Nanobody design against a Xanthocytophaga copper chaperone

The target is a copper chaperone from Xanthocytophaga, or possibly one domain of it: MTITTTQNDILIFRTNIRNKKDLLTITPVLNADTRILHWNIAQDDTDRVLRVKSNSSVLYPQDIIFLLREAGFFCEELPD

The starting nanobody, numbered sequentially rather than by an antibody scheme, is: QVQLVESGGGLVQAGASLRLSCAASGSFSWDDVIIMGWYRQAPGKQRELVAAIEGDSDEINYADSVKGRFTISRDRAKNMVYLQMNSLKPEDTAVYYCNFLAQSSSIIPFSWGQGTQVTVSS

Predicted structure:
């Protein structure tokens, strides 16, 4: 995807993050990456959608996919 | 709105102690907290988890590099979280942040504050 320089670069993913154990595992992983300005997980979504707002034009979907898969989670980009 | 403010950092010699504080204000409630933790970021490195308290169980976890030297604690009545840092090493030099994950209809970590600088000289 073409990267813009705006602060509204939002990446959207389907995940299998389900419960408190999963959150305890993934939170320090996502919080370690300072290219991530903001993230959230929709709690009532069947796809458990992860939204990631970037503060950098060099954060790509594959970076987030890598972070989640290394932590043991399913993650695939959702086109919007 | 919840605001977190870190304090207590400083310049100290190796072997010294410091106590960091994190004050939560605004509409903060411990009943909403999934996890509360201290993170640190040294120049040129990623931010890493140092210590965490689970909101409902009081289970505590430490990074291996700080076990036995650092102690996380909280004062529920004052909405304070502390990090007691003993036997400080130059490797502990970093900006320290507190952050928490709140329970809601969407799971959102709290925004990062300015942090507090800890510098440990040899």
């Amino acid at each position: 995807m073409t990267i813009t320089t705006t602060q509204n670069d939002i990446l959207i993913f389907r995940t299998n993050i389900r419960n408190k154990k999963d959150l305890l595992t993934i939170t320090p992983v996502l919080n370690a990456d300072t290219r991530i300005l903001h993230w959230n997980i929709a709690q009532d979504d069947t796809d458990r959608v992860l939204r990631v707002k970037s503060n950098s034009s060099v954060l790509y979907p594959q970076d987030i996919i890598f972070l989640l898969r290394e932590a043991g989670f399913f993650c695939e980009e959702l086109p919007d | 709105q919840v605001q977190l403010v870190e304090s207590g950092g400083g310049l100290v010699q190796a072997g010294a102690s410091l106590r960091l504080s994190c004050a939560a204000s605004g509409s903060f409630s411990w009943d909403d907290v999934i996890i509360m933790g201290w993170y640190r970021q040294a120049p040129g490195k990623q931010r890493e988890l140092v210590a965490a308290i689970e909101g409902d169980s009081d289970e505590i976890n430490y990074a291996d590099s700080v076990k036995g030297r650092f102690t996380i604690s909280r004062d529920r009545a004052k909405n304070m979280v502390y990090l007691q840092m003993n036997s400080l090493k130059p490797e502990d030099t970093a900006v320290y942040y507190c952050n928490f994950l709140a329970q809601s209809s969407s799971i959102i970590p709290f925004s990062w504050g300015q942090g507090t600088q800890v510098t440990v000289s040899s």

All structures and effects on binding here come from computation, not from experiment.

Step 1 tests p.Asn99Lys, a variant predicted to bind less tightly than the incumbent (the best design so far, here the starting one). Binder Asn99, in CDR3, just grazes Asn31 on the target's helix. With lysine the binder cannot be placed reliably, perhaps because a long, charged side chain fits poorly beside that residue.

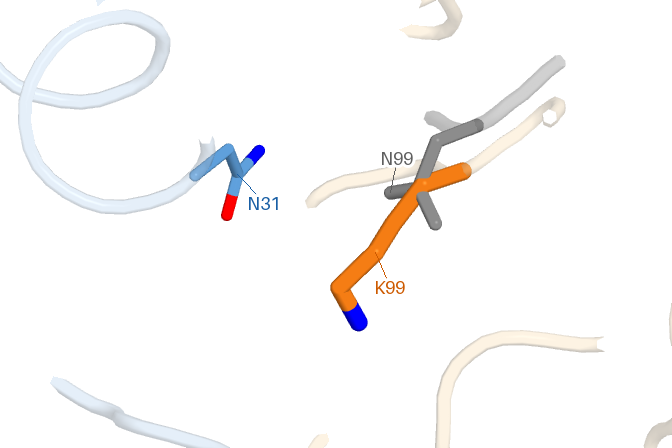
The p.Asn99Lys site with target Asn31, showing the old side chain in gray, the new one in orange and the target in blue. Here and below, any dashes link polar atoms that lie close in one sampled model; only those that persist from model to model count as bonds in the text.

If p.Leu101Met is applied in step 2, predicted binding goes down. Leu101 in CDR3 rests against target Leu23, Thr27 and Trp39, spanning the helix and the neighbouring strand. Methionine is also hydrophobic but leaves the binding mode uncertain, which suggests that leucine's compact, branched shape matters.

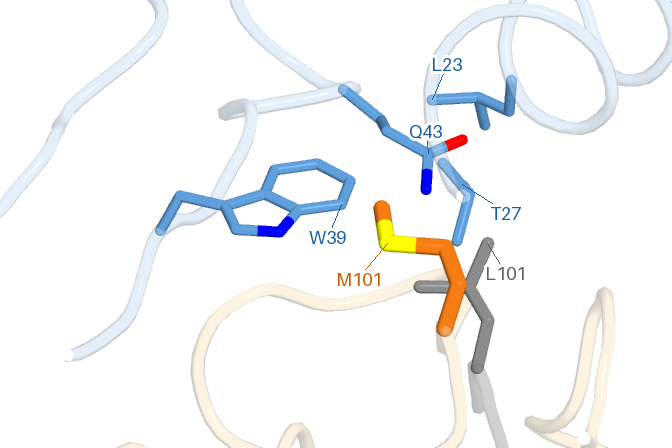
The p.Leu101Met site with target Leu23, Thr27, Trp39 and Gln43.

For the p.Ile108Tyr variant in step 3, the predicted strength of binding shrinks. Ile108 in CDR3 lightly brushes Trp39 and Asn40 on the target's strand. Tyrosine yields no dependable complex, and its ring may be too bulky where the loop runs along the strand.

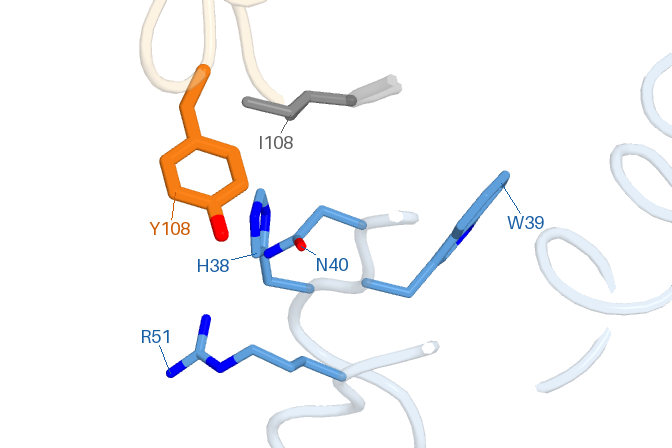
The p.Ile108Tyr variant laid onto the earlier pose, with target His38, Trp39, Asn40 and Arg51.

In step 4, the model estimates that p.Ser104Leu diminishes binding. Ser104 in CDR3 has only a faint contact with Gln43, in a target loop, and the leucine variant has no settled placement. A larger, greasy group may suit this polar spot poorly, though so faint a contact explains little. The starting design remains the incumbent.

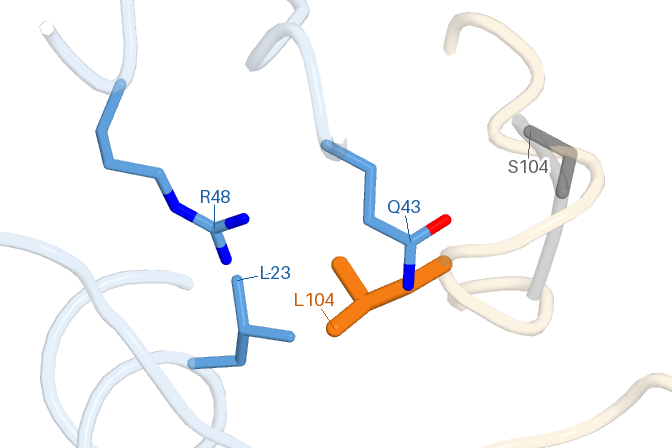
The p.Ser104Leu variant laid onto the earlier pose, with target Leu23, Gln43 and Arg48.

When p.Ser106Gly is introduced in step 5, the predicted verdict is a large improvement. Ser106 in CDR3 skims target Ile41, Ala42 and Gln43, and glycine still skims Ile41 and Gln43. These contacts do not account for the gain. Glycine permits backbone angles that serine disfavors, so it may help the loop turn at the end of the target's strand. This variant becomes the incumbent.

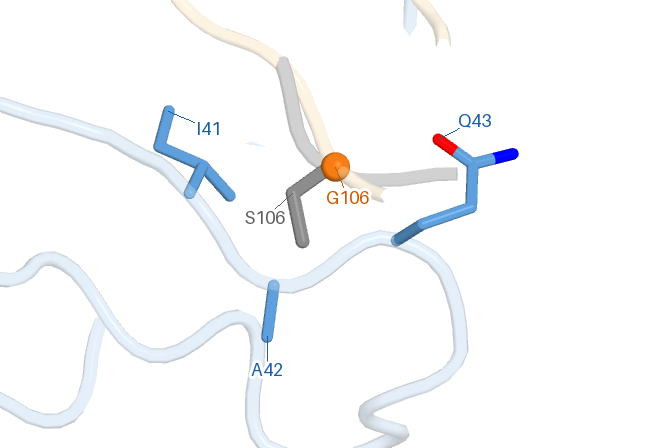
The p.Ser106Gly site with target Ile41, Ala42 and Gln43.

With p.Ile35Val/p.Glu54Ser/p.Asp56Lys/p.Ile107Val in step 6, the binder is expected to hold the target far more loosely. In the incumbent, Ile35 in CDR1 lies against target Leu24 and Thr27, while in CDR2 Glu54 meets Leu24 and Asp56 forms a salt bridge with Lys20. Ile107 touches target Leu23 and makes a backbone hydrogen bond with Ile41. The variant cannot be positioned with confidence. Lysine facing Lys20 could be repulsive, but the shortened side chains may contribute too.

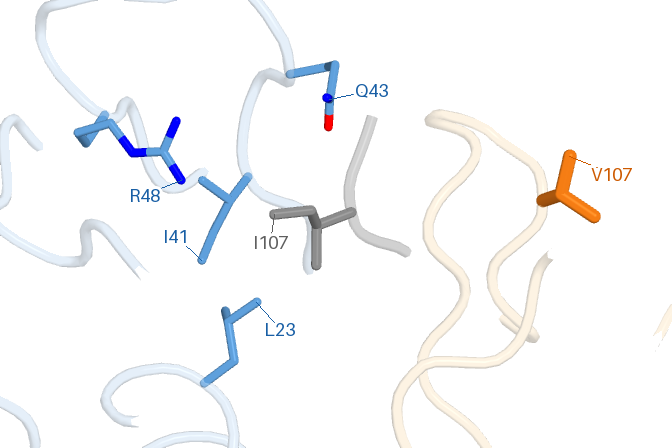
The p.Ile107Val site in the variant laid onto the earlier pose, with target Leu23, Ile41, Gln43 and Arg48.

Step 7 tests p.Asp56Arg/p.Leu101Met/p.Gly106Leu/p.Pro109Lys, which is predicted to bind far less tightly than the incumbent. It reverses the charge opposite target Lys20, gives up the glycine near Ile41 and Gln43, and replaces both Leu101 and Pro109, which press on target Trp39. No trustworthy arrangement emerges. The methionine is already unfavorable alone in step 2, but its share here is unknown.

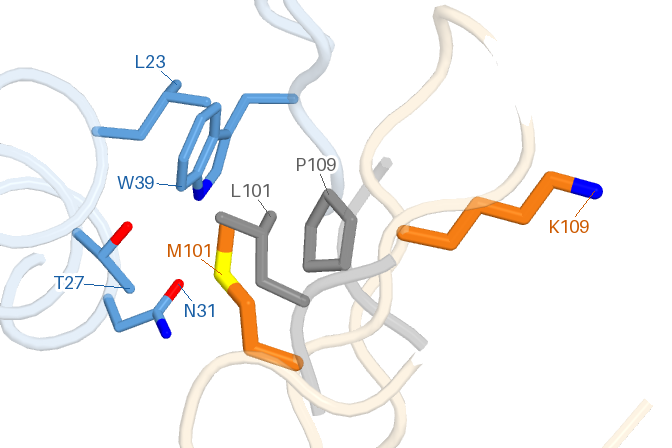
The p.Leu101Met and p.Pro109Lys sites with target Leu23, Thr27, Asn31 and Trp39.

If p.Ile34Leu/p.Asp56Glu/p.Leu101Gln/p.Gly106Leu is applied in step 8, predicted binding drops sharply. Ile34 in CDR1 sits against target Leu23, and both its replacement and that of Asp56, opposite Lys20, are conservative. Glutamine, however, brings a polar amide to target Thr27 and Trp39, and leucine adds bulk at the glycine. These are plausible causes, although the variant's placement is uncertain and no mutation is isolated.

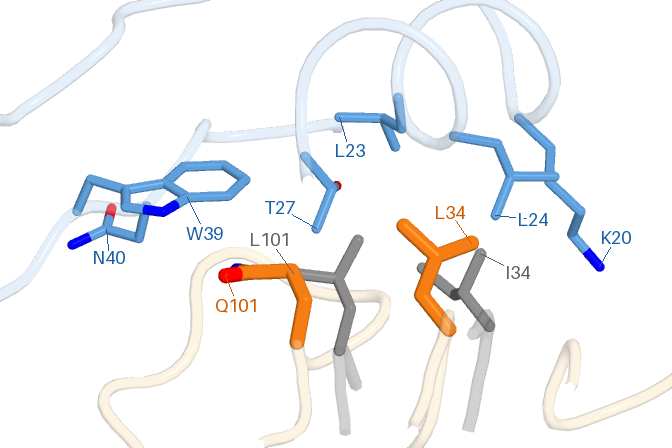
The p.Leu101Gln and p.Ile34Leu sites with target Lys20, Leu23, Leu24, Thr27, Trp39 and Asn40.

For p.Ile35Gln/p.Asp56Tyr/p.Leu101Tyr/p.Ser105Gln in step 9, the computed strength of binding shrinks greatly. The variant puts a polar group by target Leu24 and Thr27, removes the acid paired with Lys20, and sets a large ring by Trp39. It also lengthens CDR3 residue 105, which only grazes target Gln43. Without a reliable complex these effects cannot be separated, and the step 5 design stays the incumbent.

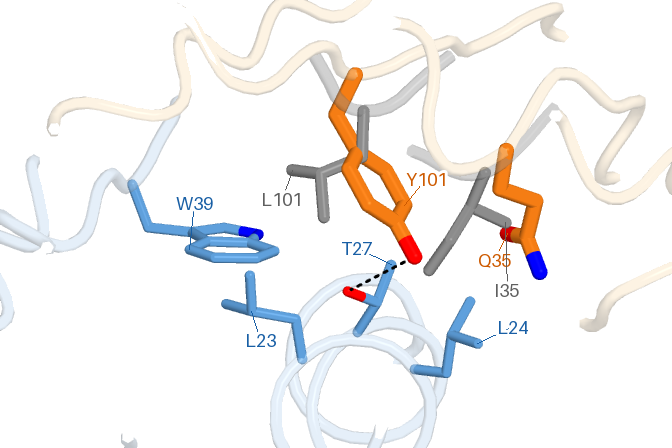
The p.Leu101Tyr and p.Ile35Gln sites with target Leu23, Leu24, Thr27 and Trp39.

In step 10, the model estimates that p.Ile108Ala boosts binding. The incumbent's isoleucine leans on target Asn40, and alanine keeps that contact with only a methyl group. Together with the tyrosine of step 3, this suggests that a small residue lets the loop lie more comfortably along the strand. The alanine joins Gly106 in the new incumbent.

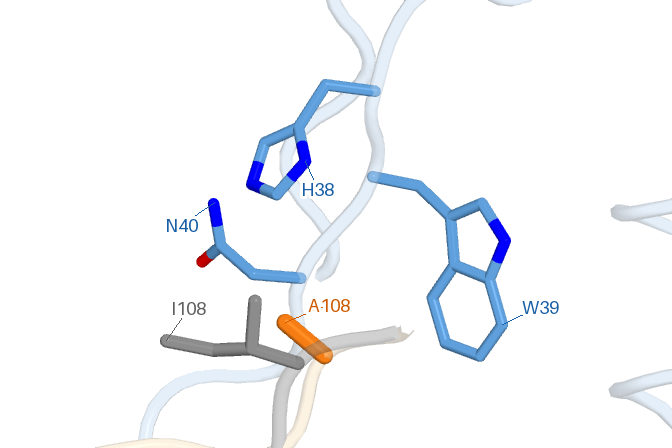
The p.Ile108Ala site with target His38, Trp39 and Asn40.

When p.Glu59Ser is introduced in step 11, the predicted verdict is essentially no change. Neither glutamate nor serine at this CDR2 position makes lasting contact with the target, so the charge appears to matter little. The incumbent keeps Glu59.

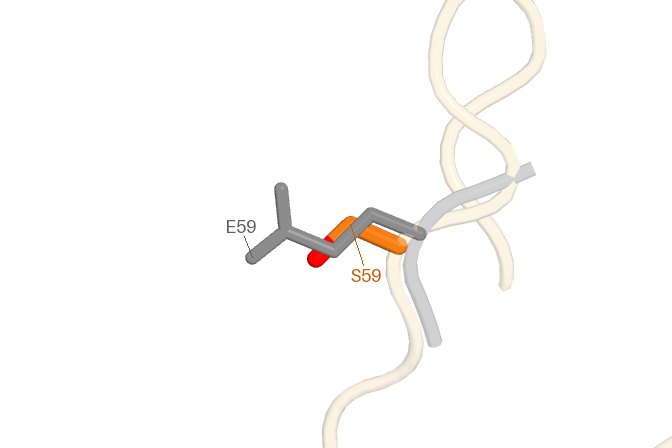
The p.Glu59Ser site, with no target residue near enough to be drawn.

With p.Phe110Pro in step 12, the binder is expected to hold the target much more loosely. Neither residue at this CDR3 position steadily touches the target, and elsewhere binder Ile34 even gains contact with target Leu24. The contacts therefore do not explain the loss. A second proline directly after Pro109 may constrain the loop unfavorably.

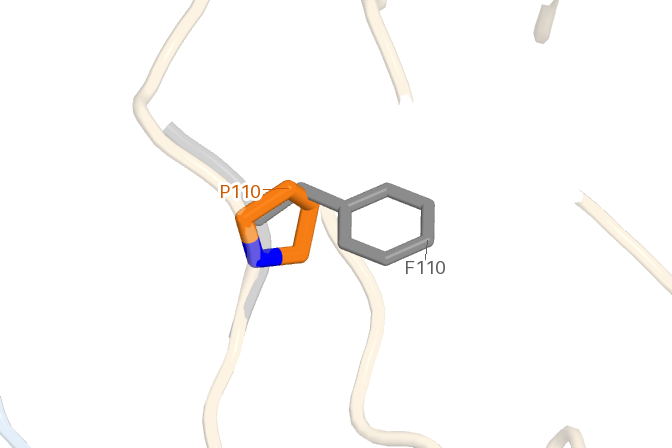
The p.Phe110Pro site, with no target residue near enough to be drawn.

Step 13 tests p.Pro109Glu, which is predicted to bind far less tightly than the incumbent. Proline lies against target Trp39, whereas glutamate hydrogen-bonds to His38 and rests on His38 and Asn40. Binder Asn99 gains a hydrogen bond to target Asn31, Gly106 gains a backbone bond with Gln43, and Ile107 moves from Leu23 to Asn40. Meanwhile, binder Ile35 loses target Thr27, and framework Arg47 loses its bond to the Asn31 backbone. The new polar contacts apparently cannot repay these losses, including the proline ring on Trp39. The mutation is not kept.

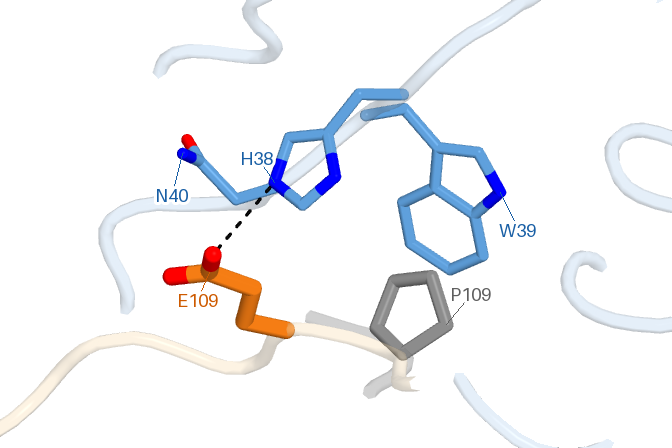
The p.Pro109Glu site with target His38, Trp39 and Asn40, the old binder laid onto the new pose.

If p.Asp56Glu/p.Ser57Ala/p.Leu101Arg/p.Ala108Arg is applied in step 14, predicted binding falls steeply. The CDR2 changes alter Asp56, paired with target Lys20, and Ser57, which brushes the same lysine. Long, charged arginines replace the leucine on target Thr27 and Trp39 and the alanine on Asn40. Crowding there is plausible, but the binding mode is unresolved and no single cause can be assigned.

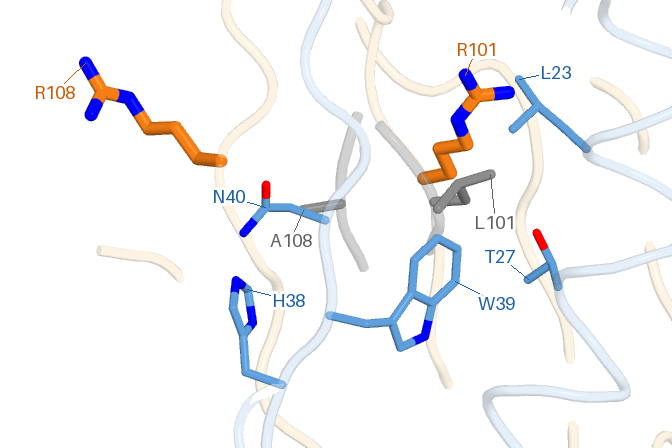
The p.Leu101Arg and p.Ala108Arg sites in the variant laid onto the earlier pose, with target Leu23, Thr27, His38, Trp39 and Asn40.

For p.Ile35Val/p.Ser105Arg/p.Pro109Glu/p.Phe110Pro in step 15, the predicted strength of binding grows. Val35 keeps target Leu24 but not Thr27, and Arg105 grazes Asp44 where serine grazed Gln43. Glu109 hydrogen-bonds to target His38 and lies on His38 and Asn40, while Pro110 takes over Trp39. Binder Ala108 leaves target Asn40 and inherits Ile107's contact with Leu23 and backbone bond with Ile41. Elsewhere, binder Ile34 gains target Leu24, framework Tyr39 gains Pro28, and Asn99 hydrogen-bonds to Asn31.

The loop appears to slide by one residue along the target's strand. This could explain why p.Pro109Glu and p.Phe110Pro, each very damaging alone, work in this set: together they move the proline along and keep it on Trp39. The pair is not tested apart from the other two mutations, so credit belongs to the whole set, which passes into the new incumbent.

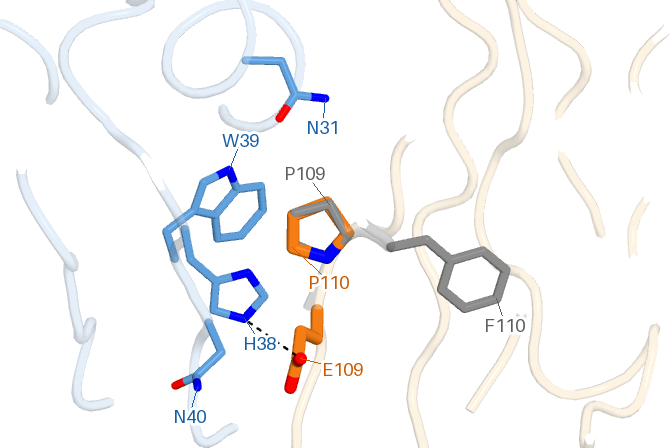
The p.Pro109Glu and p.Phe110Pro sites with target Asn31, His38, Trp39 and Asn40.

In step 16, the model estimates that p.Ile34Leu/p.Arg105Ile/p.Ala108Pro/p.Pro110Tyr greatly diminishes binding. The variant reshapes the contact with target Leu24, removes the charge near Asp44 and replaces the proline on Trp39. Proline at 108 also lacks a backbone NH, which could disrupt pairing with target Ile41. No credible placement is found, so these explanations remain untested, and the variant is dropped.

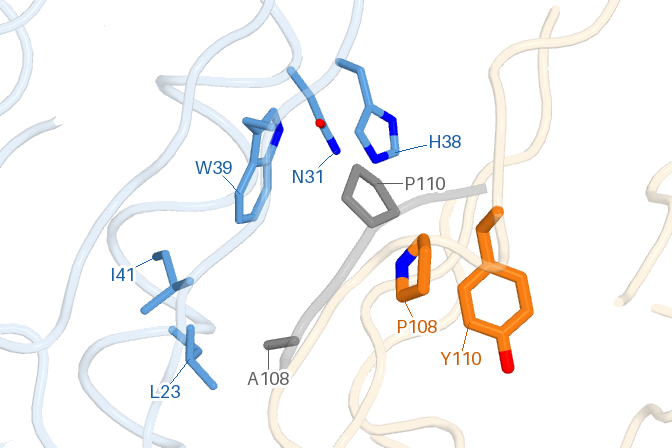
The p.Ala108Pro and p.Pro110Tyr sites in the variant laid onto the earlier pose, with target Leu23, Asn31, His38, Trp39 and Ile41.

When p.Arg105His is introduced in step 17, the predicted verdict is little or no change. Both side chains only skim target Asp44, suggesting that a full positive charge adds little at this edge. The incumbent retains arginine.

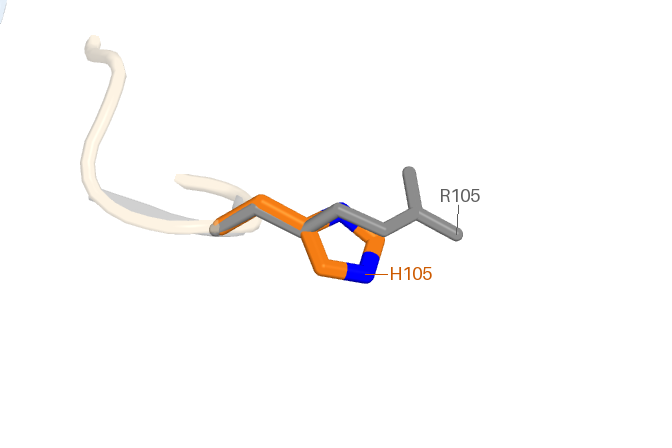
The p.Arg105His site, with no target residue near enough to be drawn.

With p.Glu109Phe in step 18, the binder is expected to hold the target about as before. Phenylalanine gives up the hydrogen bond to target His38 and only brushes Trp39 and Asn40, while binder Ile34 loses target Leu24. The His38 bond thus seems dispensable, at least with proline at 110. The incumbent keeps Glu109.

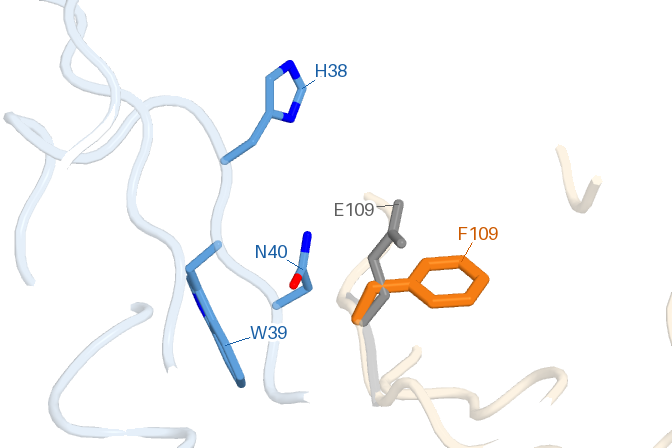
The p.Glu109Phe site with target His38, Trp39 and Asn40.

The best design overall is that of step 15, which carries p.Ile35Val/p.Ser105Arg/p.Ser106Gly/p.Ile108Ala/p.Pro109Glu/p.Phe110Pro. It has a confidently modelled interface and is predicted to bind far better than the starting design.

Its sequence is: QVQLVESGGGLVQAGASLRLSCAASGSFSWDDVIVMGWYRQAPGKQRELVAAIEGDSDEINYADSVKGRFTISRDRAKNMVYLQMNSLKPEDTAVYYCNFLAQSRGIAEPSWGQGTQVTVSS

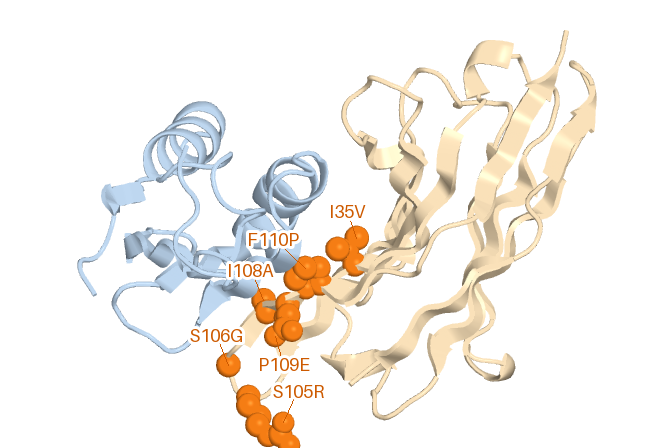
The whole final complex, with the target in pale blue, the binder in pale orange and the side chains that differ from the start as orange spheres.

Against this target, the predictions favor a CDR3 that follows the strand from His38 to Ala42 and covers Trp39. The binder does best with leucine at 101 against target Thr27 and Trp39, and with a proline on Trp39, supplied in the best design by position 110. Glycine at 106 and alanine at 108 are favored, and in that design their backbones bond to target Gln43 and Ile41. Positions 59, 105 and, once Pro110 is present, 109 tolerate the alternatives tried.

On the target's helix, the favored design places aliphatic residues at binder positions 34 and 35 against Leu24, alongside Glu54, and an acid at 56 opposite Lys20, although none of these is tested alone. Binder Tyr39, Arg47 and Asn99 hydrogen-bond to target Asn31, with framework Leu49 on Pro28 and Trp112 on Asn31. The predictions disfavor lysine at binder position 99, leucine at 104, bulk at 108, replacing Leu101, and removing or doubling the proline at 109 and 110. Every set that alters Asp56 also fares badly, though always with other mutations present.